Mutating a minibinder against an LprI domain protein

The target was the lysozyme inhibitor LprI N-terminal domain-containing protein from Acetobacteraceae.

Target sequence: MVALVAAATASPALAGPNEDTFFEAGYTMCDAHMLQLAYDDDLMNRVMRNAAEKLRRGDGARVAADVERGRQMNRYEARRCPADEVYSAEQILLFAKYWRMDSISETRAKLSGNLVRGDHKNSLEAINDAR

Starting binder sequence: GKIEIFELILKKQEEVRKTPKEDKEKIREILRELAEELEKKAEEVEDPEVKKLYREKKEQVEEFIEEQKDNIDPGEVRNHFHNLLWFI

Predicted starting complex, target first:
Amino acid sequence: MVALVAAATASPALAGPNEDTFFEAGYTMCDAHMLQLAYDDDLMNRVMRNAAEKLRRGDGARVAADVERGRQMNRYEARRCPADEVYSAEQILLFAKYWRMDSISETRAKLSGNLVRGDHKNSLEAINDAR
Amino acid sequence: GKIEIFELILKKQEEVRKTPKEDKEKIREILRELAEELEKKAEEVEDPEVKKLYREKKEQVEEFIEEQKDNIDPGEVRNHFHNLLWFI
Repeated sequence: MVALVAAATASPALAGPNEDTFFEAGYTMCDAHMLQLAYDDDLMNRVMRNAAEKLRRGDGARVAADVERGRQMNRYEARRCPADEVYSAEQILLFAKYWRMDSISETRAKLSGNLVRGDHKNSLEAINDAR
Repeated sequence: GKIEIFELILKKQEEVRKTPKEDKEKIREILRELAEELEKKAEEVEDPEVKKLYREKKEQVEEFIEEQKDNIDPGEVRNHFHNLLWFI
């Protein structure tokens, strides 16, 4: 009887969409980027599929550990997440142009630093002026 | 520079957003056009760091197209563009 329960559980998990599994577990796009760092894999969908498979098999502890490992491997990359969760790609481009920055990564880092310090006003004024 | 790479990818993302999700051949065409434009720009640019980034993005797009050769998943296309825009 125990084997029948395990088999039924595994079948639906293999059929579900990987994106929904990953986000429904509470992970974000930034967490996917951290997995890219941890696995040295430049294809986000591949890391999301691998993580979703682990989640469906009940190995969420490994996924969480790998996300944390990615954050520790490159804390500057991890610090960009707040900006990406608040601003659209179009807005980030406007910020980069306004500040005359040639690096979107650095623009995200500056925006994220402002958000963490509670300095939203300067960022919003920069976007309004750029328009 | 690197801003131009971001602008190019963002422009193609908008083209995909305006394309009906069912029109998978058009989405595939937009992705192929992106890969072609990335290589064209890579050939024109002199800065080796920028040239390398153009080619890295091109390779990511080409790998994605091969991954999706049997079926285009709209959610995975969205994630792919987010990924392309992230590492600039």

All structures and binding outcomes here are computed predictions, with no experimental measurements behind them.

1. Evaluated the I3->R + E63->W + N83->I mutant against the parent sequence (the best design so far, here the starting binder); predicted verdict: strongly detrimental. The mutant had no reliable docked position. In the parent, binder I3, in the N-terminal loop, had rested on target D102 and I104, E63 in helix 3 had formed a salt bridge with target R46, and N83 in helix 4 had hydrogen-bonded to target Q36 and the D42 backbone. No single mutation could be blamed.

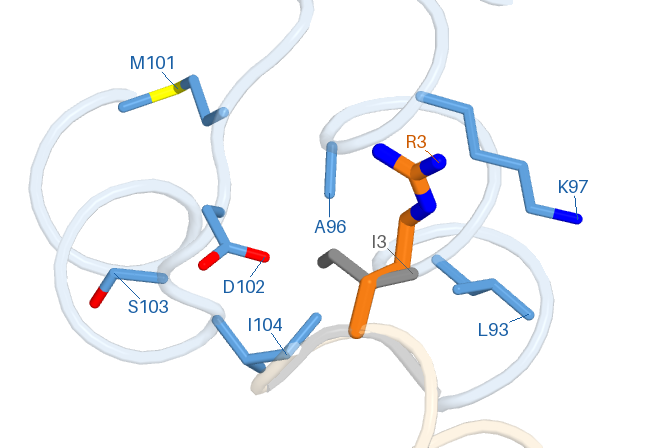
I3->R laid onto the parent's pose near target L93, D102 and I104, with the old side chain gray, the new one orange and target residues blue. Dashes in these pictures mark polar contacts in a single prediction; the text counts only contacts that most of the models share.

2. Applied to the parent sequence, L10->F was predicted to disfavor binding heavily. Binder L10, in helix 1, had lain against target A89, E90 and L93, whereas the mutant found no dependable binding mode. A rigid aromatic ring may have fitted poorly where the two helices met.

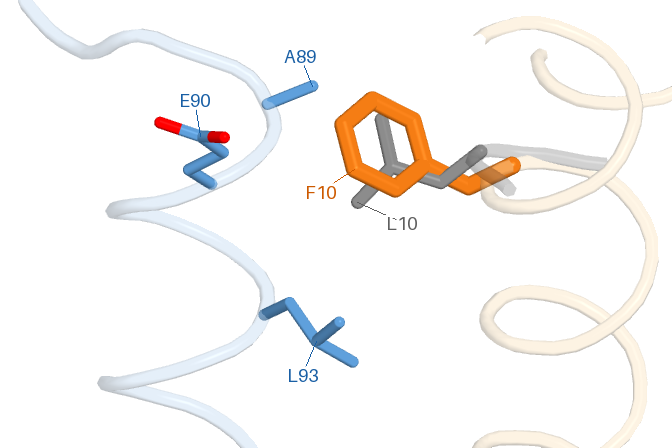
L10->F beside target A89, E90 and L93.

3. A quick pass on Q60->A + E63->Q + E67->M suggested a large loss of predicted binding. All three sat in binder helix 3, where Q60 had only grazed target D42 and L43, while E63 and E67 had paired with target R46 and R49. Removing both acids plausibly mattered, but the complex was too uncertain to show why it fared so poorly.

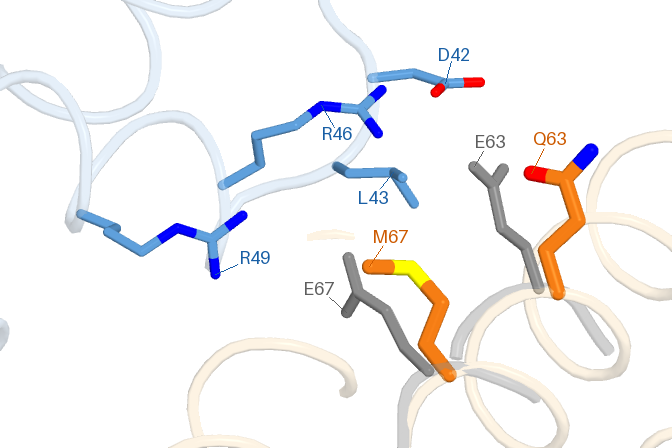
E63->Q and E67->M with target D42, L43, R46 and R49.

4. Introduced into this binder, E76->R was a setback for predicted binding. E76, in helix 4, had formed a salt bridge with target R49, leaned on target N45 and hydrogen-bonded to it through the binder backbone. Arginine kept no stable contact, and the salt bridges from binder E63 and E67 also disappeared. A positive charge probably suited this arginine-bearing stretch of the target poorly.

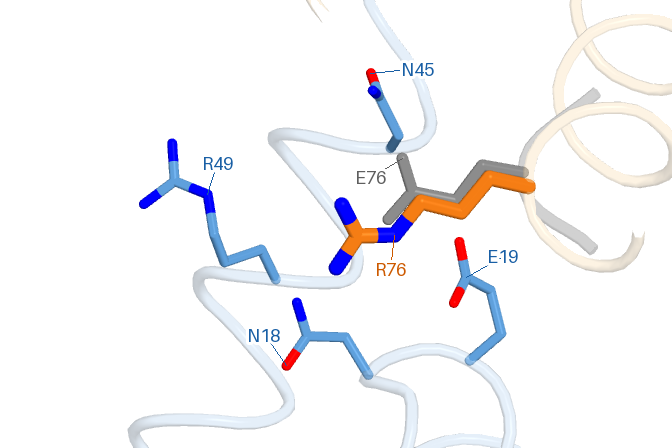
E76->R near target E19, N45 and R49.

5. E76->M was expected to leave the binder less potent at binding than the parent sequence. Methionine still touched target N45 but lost the hydrogen bond and the R49 salt bridge, and binder H82 lost its hydrogen bond to target D84. With both a basic and a neutral replacement faring worse, this position seemed to prefer an acid.

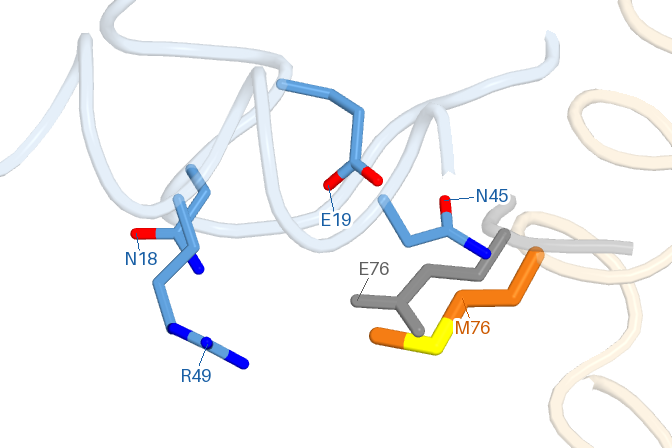
E76->M near target E19, N45 and R49.

6. Grafting I3->R + N83->W + I88->L onto the parent sequence greatly loosened its modelled grip on the target. No trustworthy arrangement emerged. Binder I3 and the C-terminal I88 had both contacted target I104, and tryptophan could not be expected to reproduce the hydrogen bonds of the small N83 amide. As in mutant 1, positions 3 and 83 changed together, so their effects remained entangled.

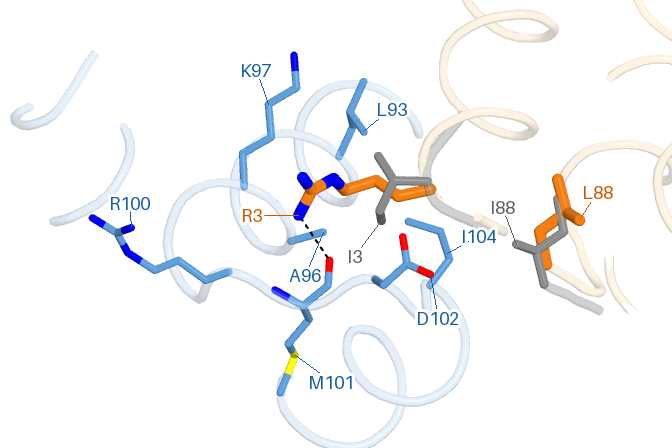
I3->R and I88->L with target L93, K97, D102 and I104.

7. Evaluated E7->N + E63->D + I88->Q; predicted verdict: severely detrimental. Binder E7, in helix 1, had touched target L93 and paired with target K97. The mutations removed that charge, shortened the acid that had reached target R46 and put a polar group in place of the isoleucine on target I104. Any of these could have contributed, and the mutant could not be placed with confidence.

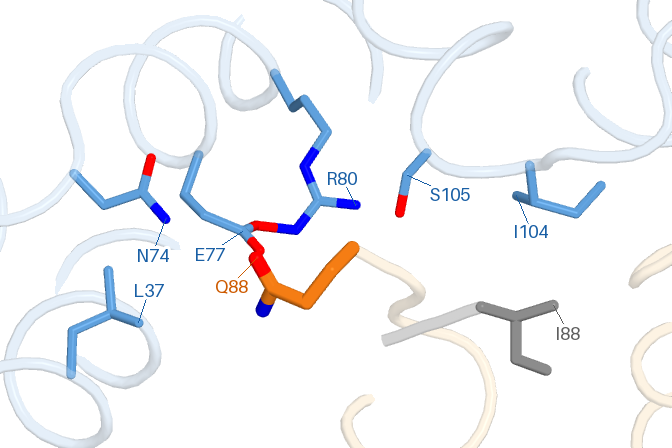
I88->Q laid onto the parent's pose near target E77, I104 and S105.

8. Applied to the parent sequence, N79->I was predicted to favor binding. Binder N79, in helix 4, had sat among target M29, M44 and M48 while hydrogen-bonding to target N45. Isoleucine gave up that bond and the M48 contact, kept M29 and M44, and reached target E19 and F23. A nonpolar side chain probably suited this methionine-rich patch better than an amide did. Elsewhere, binder Q60 gained a hydrogen bond to the target D42 backbone, binder F64 met target N45, and binder F87 left target Q36. This mutant became the parent sequence.

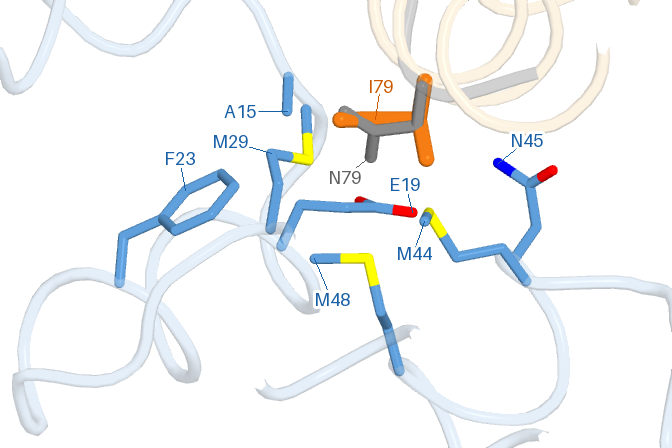
N79->I among target E19, F23, M29, M44, N45 and M48.

9. On a quick pass, H80->N seemed to hurt predicted binding. Histidine at this helix 4 position had only brushed target L43 and N45, and asparagine brushed N45 alone. Binder Q60 also lost its new hydrogen bond. The effect may have been indirect, since the direct contacts explained little.

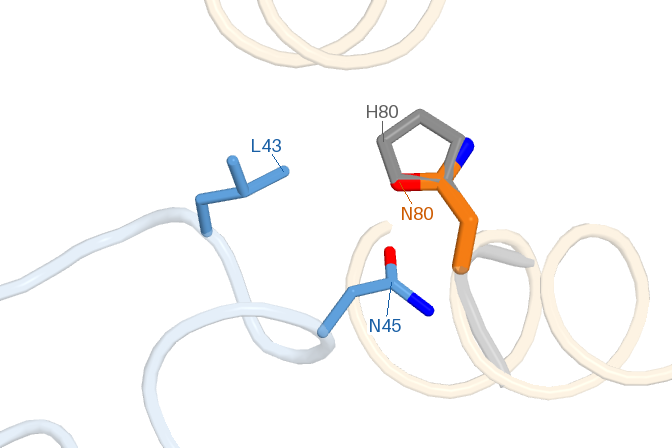
H80->N beside target L43 and N45.

10. Introduced together, F6->I + E67->Q + H82->D were a major setback for predicted binding. Binder F6, in helix 1, had covered target A89, L93 and I104, E67 had touched target L43 and paired with R49, and H82 had rested on target M29 and H33 while hydrogen-bonding to D84. A smaller hydrophobe, a lost charge and an acid near target D84 were all plausible liabilities, but no credible complex was available to distinguish them.

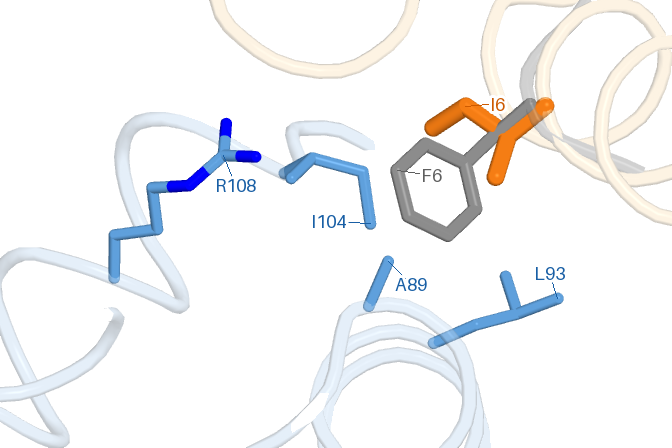
F6->I with target A89, L93, I104 and R108.

11. E7->D + H80->N + W86->P was expected to make the binder far less potent at binding. Its placement on the target became uncertain. Binder W86, in the C-terminal loop, had spread over target H33, R80, D84 and R108, a surface that proline could hardly cover, and aspartate shortened the reach toward target K97. H80->N had already been unfavorable alone, so the loss could not simply be assigned to the tryptophan.

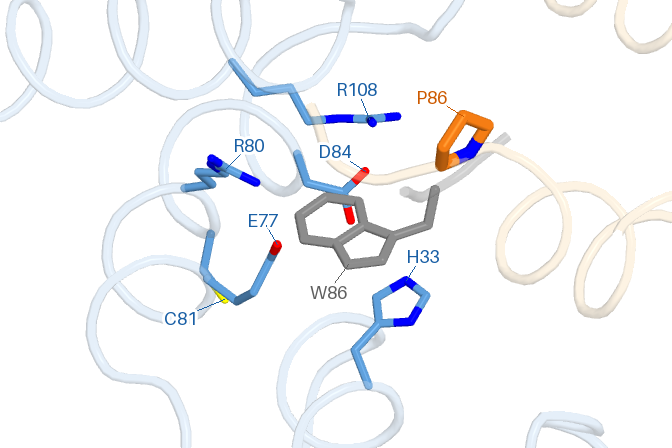
W86->P laid onto the parent's pose near target H33, R80, D84 and R108.

12. Grafting H82->Q onto the parent sequence left its modelled grip about unchanged. Glutamine in helix 4 barely reached target M29 and lost the histidine's contacts with target H33 and D84. Binder E76 lost its backbone hydrogen bond too, but binder I79 picked up target M48 and binder F87 picked up target H33, perhaps compensating. The mutation was not carried forward.

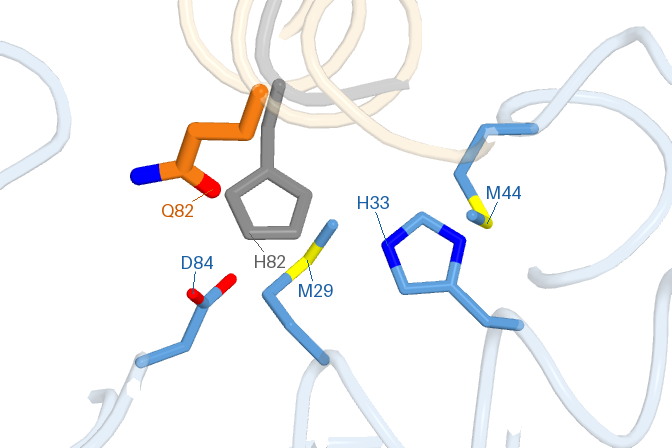
H82->Q with target M29, H33, M44 and D84.

13. Evaluated Q60->E + E63->L + H82->Q; predicted verdict: detrimental. Binder E60 lost the hydrogen bond and packing that glutamine had made with target D42, possibly through repulsion between the acids. L63 kept target L43 but could not pair with target R46, and Q82 retained only target M29. Because H82->Q alone had been neutral, suspicion fell on the helix 3 mutations, without separating them.

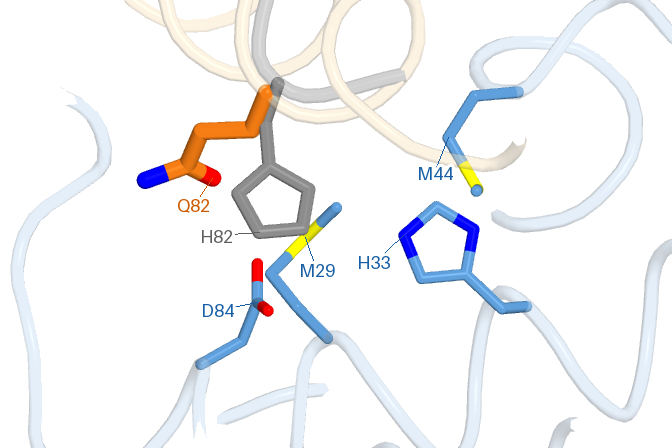
H82->Q with target M29, H33, M44 and D84.

14. Applied to the parent sequence, R17->A was predicted to be roughly binding-neutral. It removed the salt bridge from binder helix 1 to target E90. Meanwhile, the backbone of binder K2 gained a hydrogen bond to target D102, and binder N83 switched its backbone partner from target D42 to M44. The salt bridge appeared dispensable, but the parent kept R17.

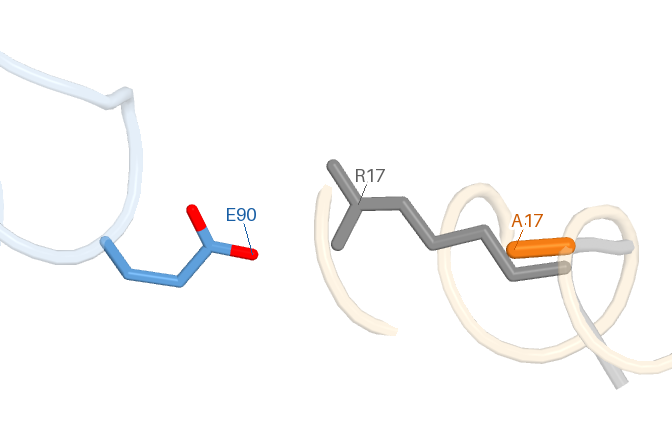
R17->A beside target E90.

15. A quick pass on F87->E pointed to a steep drop in predicted binding. Binder F87, in the C-terminal loop, had lain against target E77, and glutamate put a like charge beside that acid. Repulsion was the likely cause. The disturbance also extended to binder helix 3, where Q60 lost target D42 and E63 lost target L43.

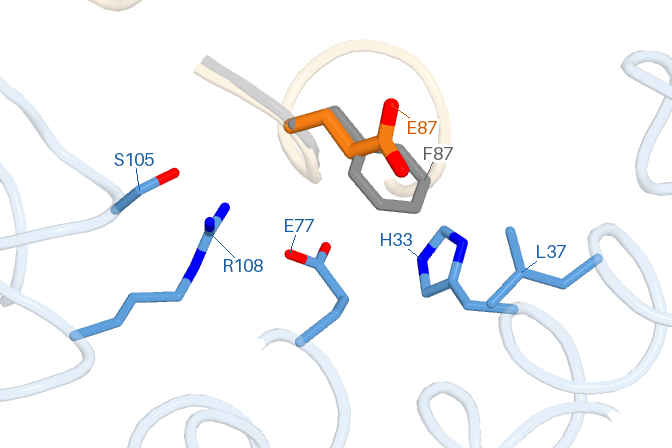
F87->E near target H33, E77 and R108.

16. Introduced into this binder, E56->K was an improvement for predicted binding. E56, in helix 3, had made no lasting target contact, whereas lysine formed a salt bridge with target D42. The reversal probably helped by offering a positive charge to an aspartate that already had binder E63 nearby. Binder K2 also engaged target D102, and binder E67 gained a hydrogen bond to target N45 as the E76 backbone lost one. This mutant became the parent sequence.

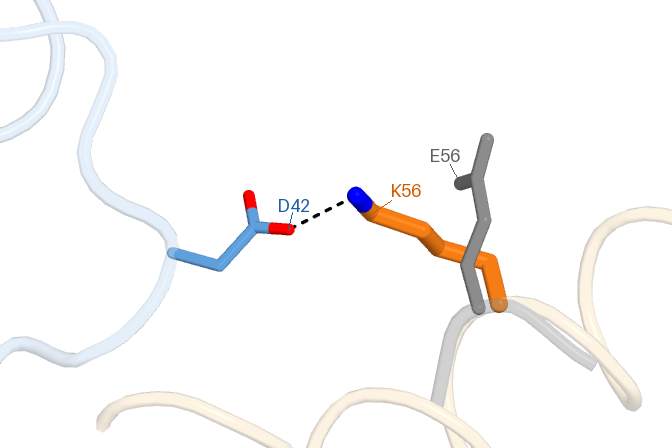
E56->K beside target D42.

17. L10->F, now on the updated parent sequence, was expected to make the binder less potent at binding. Leucine here only skimmed target A89, E90 and L93. Phenylalanine pressed on E90, and the salt bridge between that residue and binder R17 was lost. Since removing R17 had been tolerated, a poor fit of the ring seemed the better explanation, consistent with mutant 2.

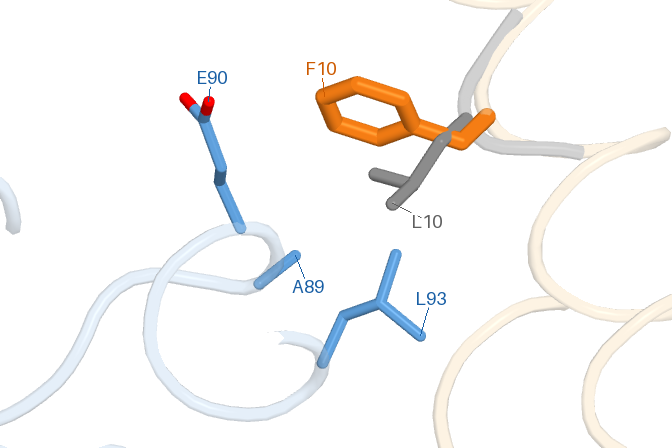
L10->F beside target A89, E90 and L93.

18. Grafting E76->D onto the parent sequence made little difference to its modelled grip. Aspartate stayed against target N45 but lost the hydrogen bond to it and the salt bridge with target R49. It also no longer lay close to the like-charged target E19. Set beside the arginine and methionine results, this suggested that an acidic side chain mattered more than that particular salt bridge. The parent was retained.

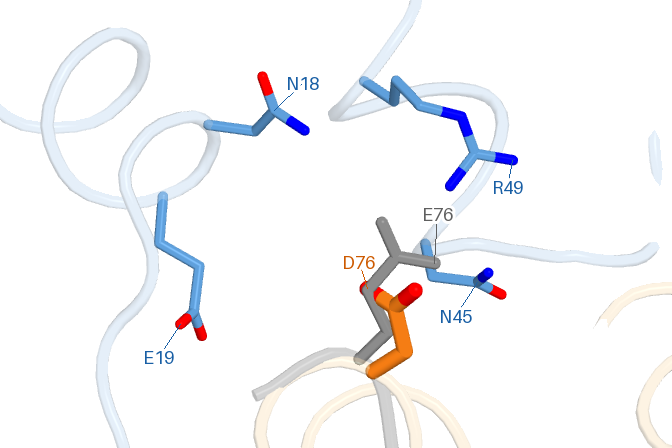
E76->D near target E19, N45 and R49.

19. Evaluated I3->F + E63->N + E76->D; predicted verdict: beneficial. Binder I3 had touched target L93, D102 and I104, while F3 spread across target L93, A96, K97, S103 and I104, a largely nonpolar surface apparently suited to a ring. Binder N63 gave up the salt bridge to target R46 and kept L43, but replaced a like-charge approach to target D42 with a hydrogen bond. D76 again just rested on target N45. Binder K2 now hydrogen-bonded to the target M101 backbone, and the K56 salt bridge disappeared. E76->D alone had been neutral, so the gain probably involved F3, N63 or both. All three mutations were kept.

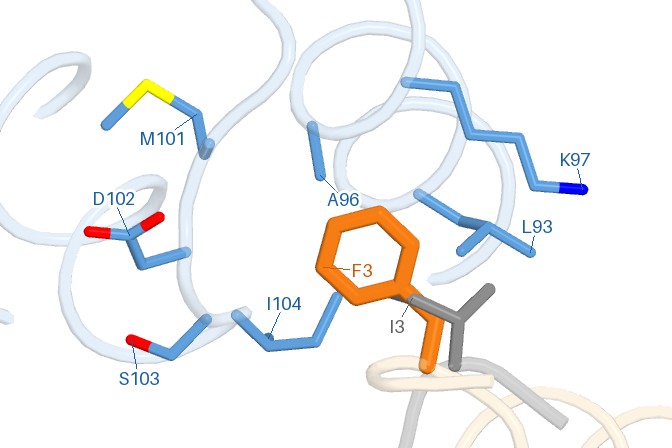
I3->F with target L93, A96, K97, S103 and I104.

Mutant 19 was the best design overall, carrying I3->F + E56->K + E63->N + E76->D + N79->I. It had a confidently modelled interface and was predicted to bind far better than the starting binder.

Final binder sequence: GKFEIFELILKKQEEVRKTPKEDKEKIREILRELAEELEKKAEEVEDPEVKKLYRKKKEQVENFIEEQKDNIDPGDVRIHFHNLLWFI

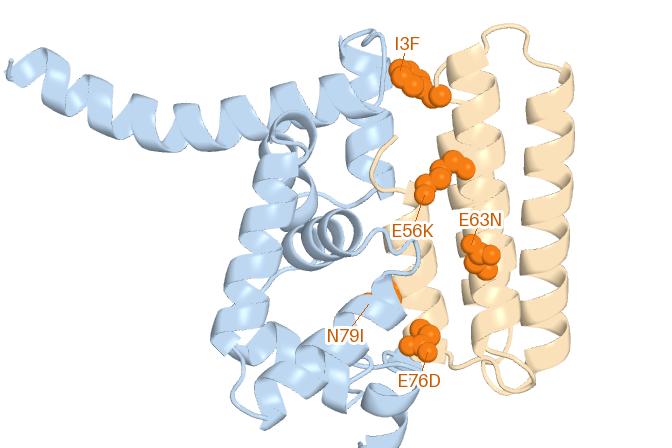
The whole final complex, with the target pale blue, the binder pale orange and side chains that differ from the start as orange spheres.

The predictions favored nonpolar side chains on two target patches. One, around target M29, M44 and M48, took isoleucine at binder position 79, an individually tested gain. The other, around target A89, L93 and I104, was covered by binder F3 and F6, although neither was tested alone. At neighboring binder position 10, leucine was preferred to phenylalanine.

Around target D42, the predictions favored lysine at binder position 56, and the best design offered the amides Q60 and N63 as hydrogen-bond partners. Near target N45 and R49, they favored an acid of either length at binder position 76, with H80 left in place. Binder E7, E67, N83 and W86 also held contacts in the final model, but were changed only in combinations, so their individual importance remained uncertain. Binder R17 and H82 each tolerated the substitution tried alone.

The predictions most clearly argued against an acid at binder position 87 beside target E77, arginine or methionine at 76, asparagine at 80 and phenylalanine at 10.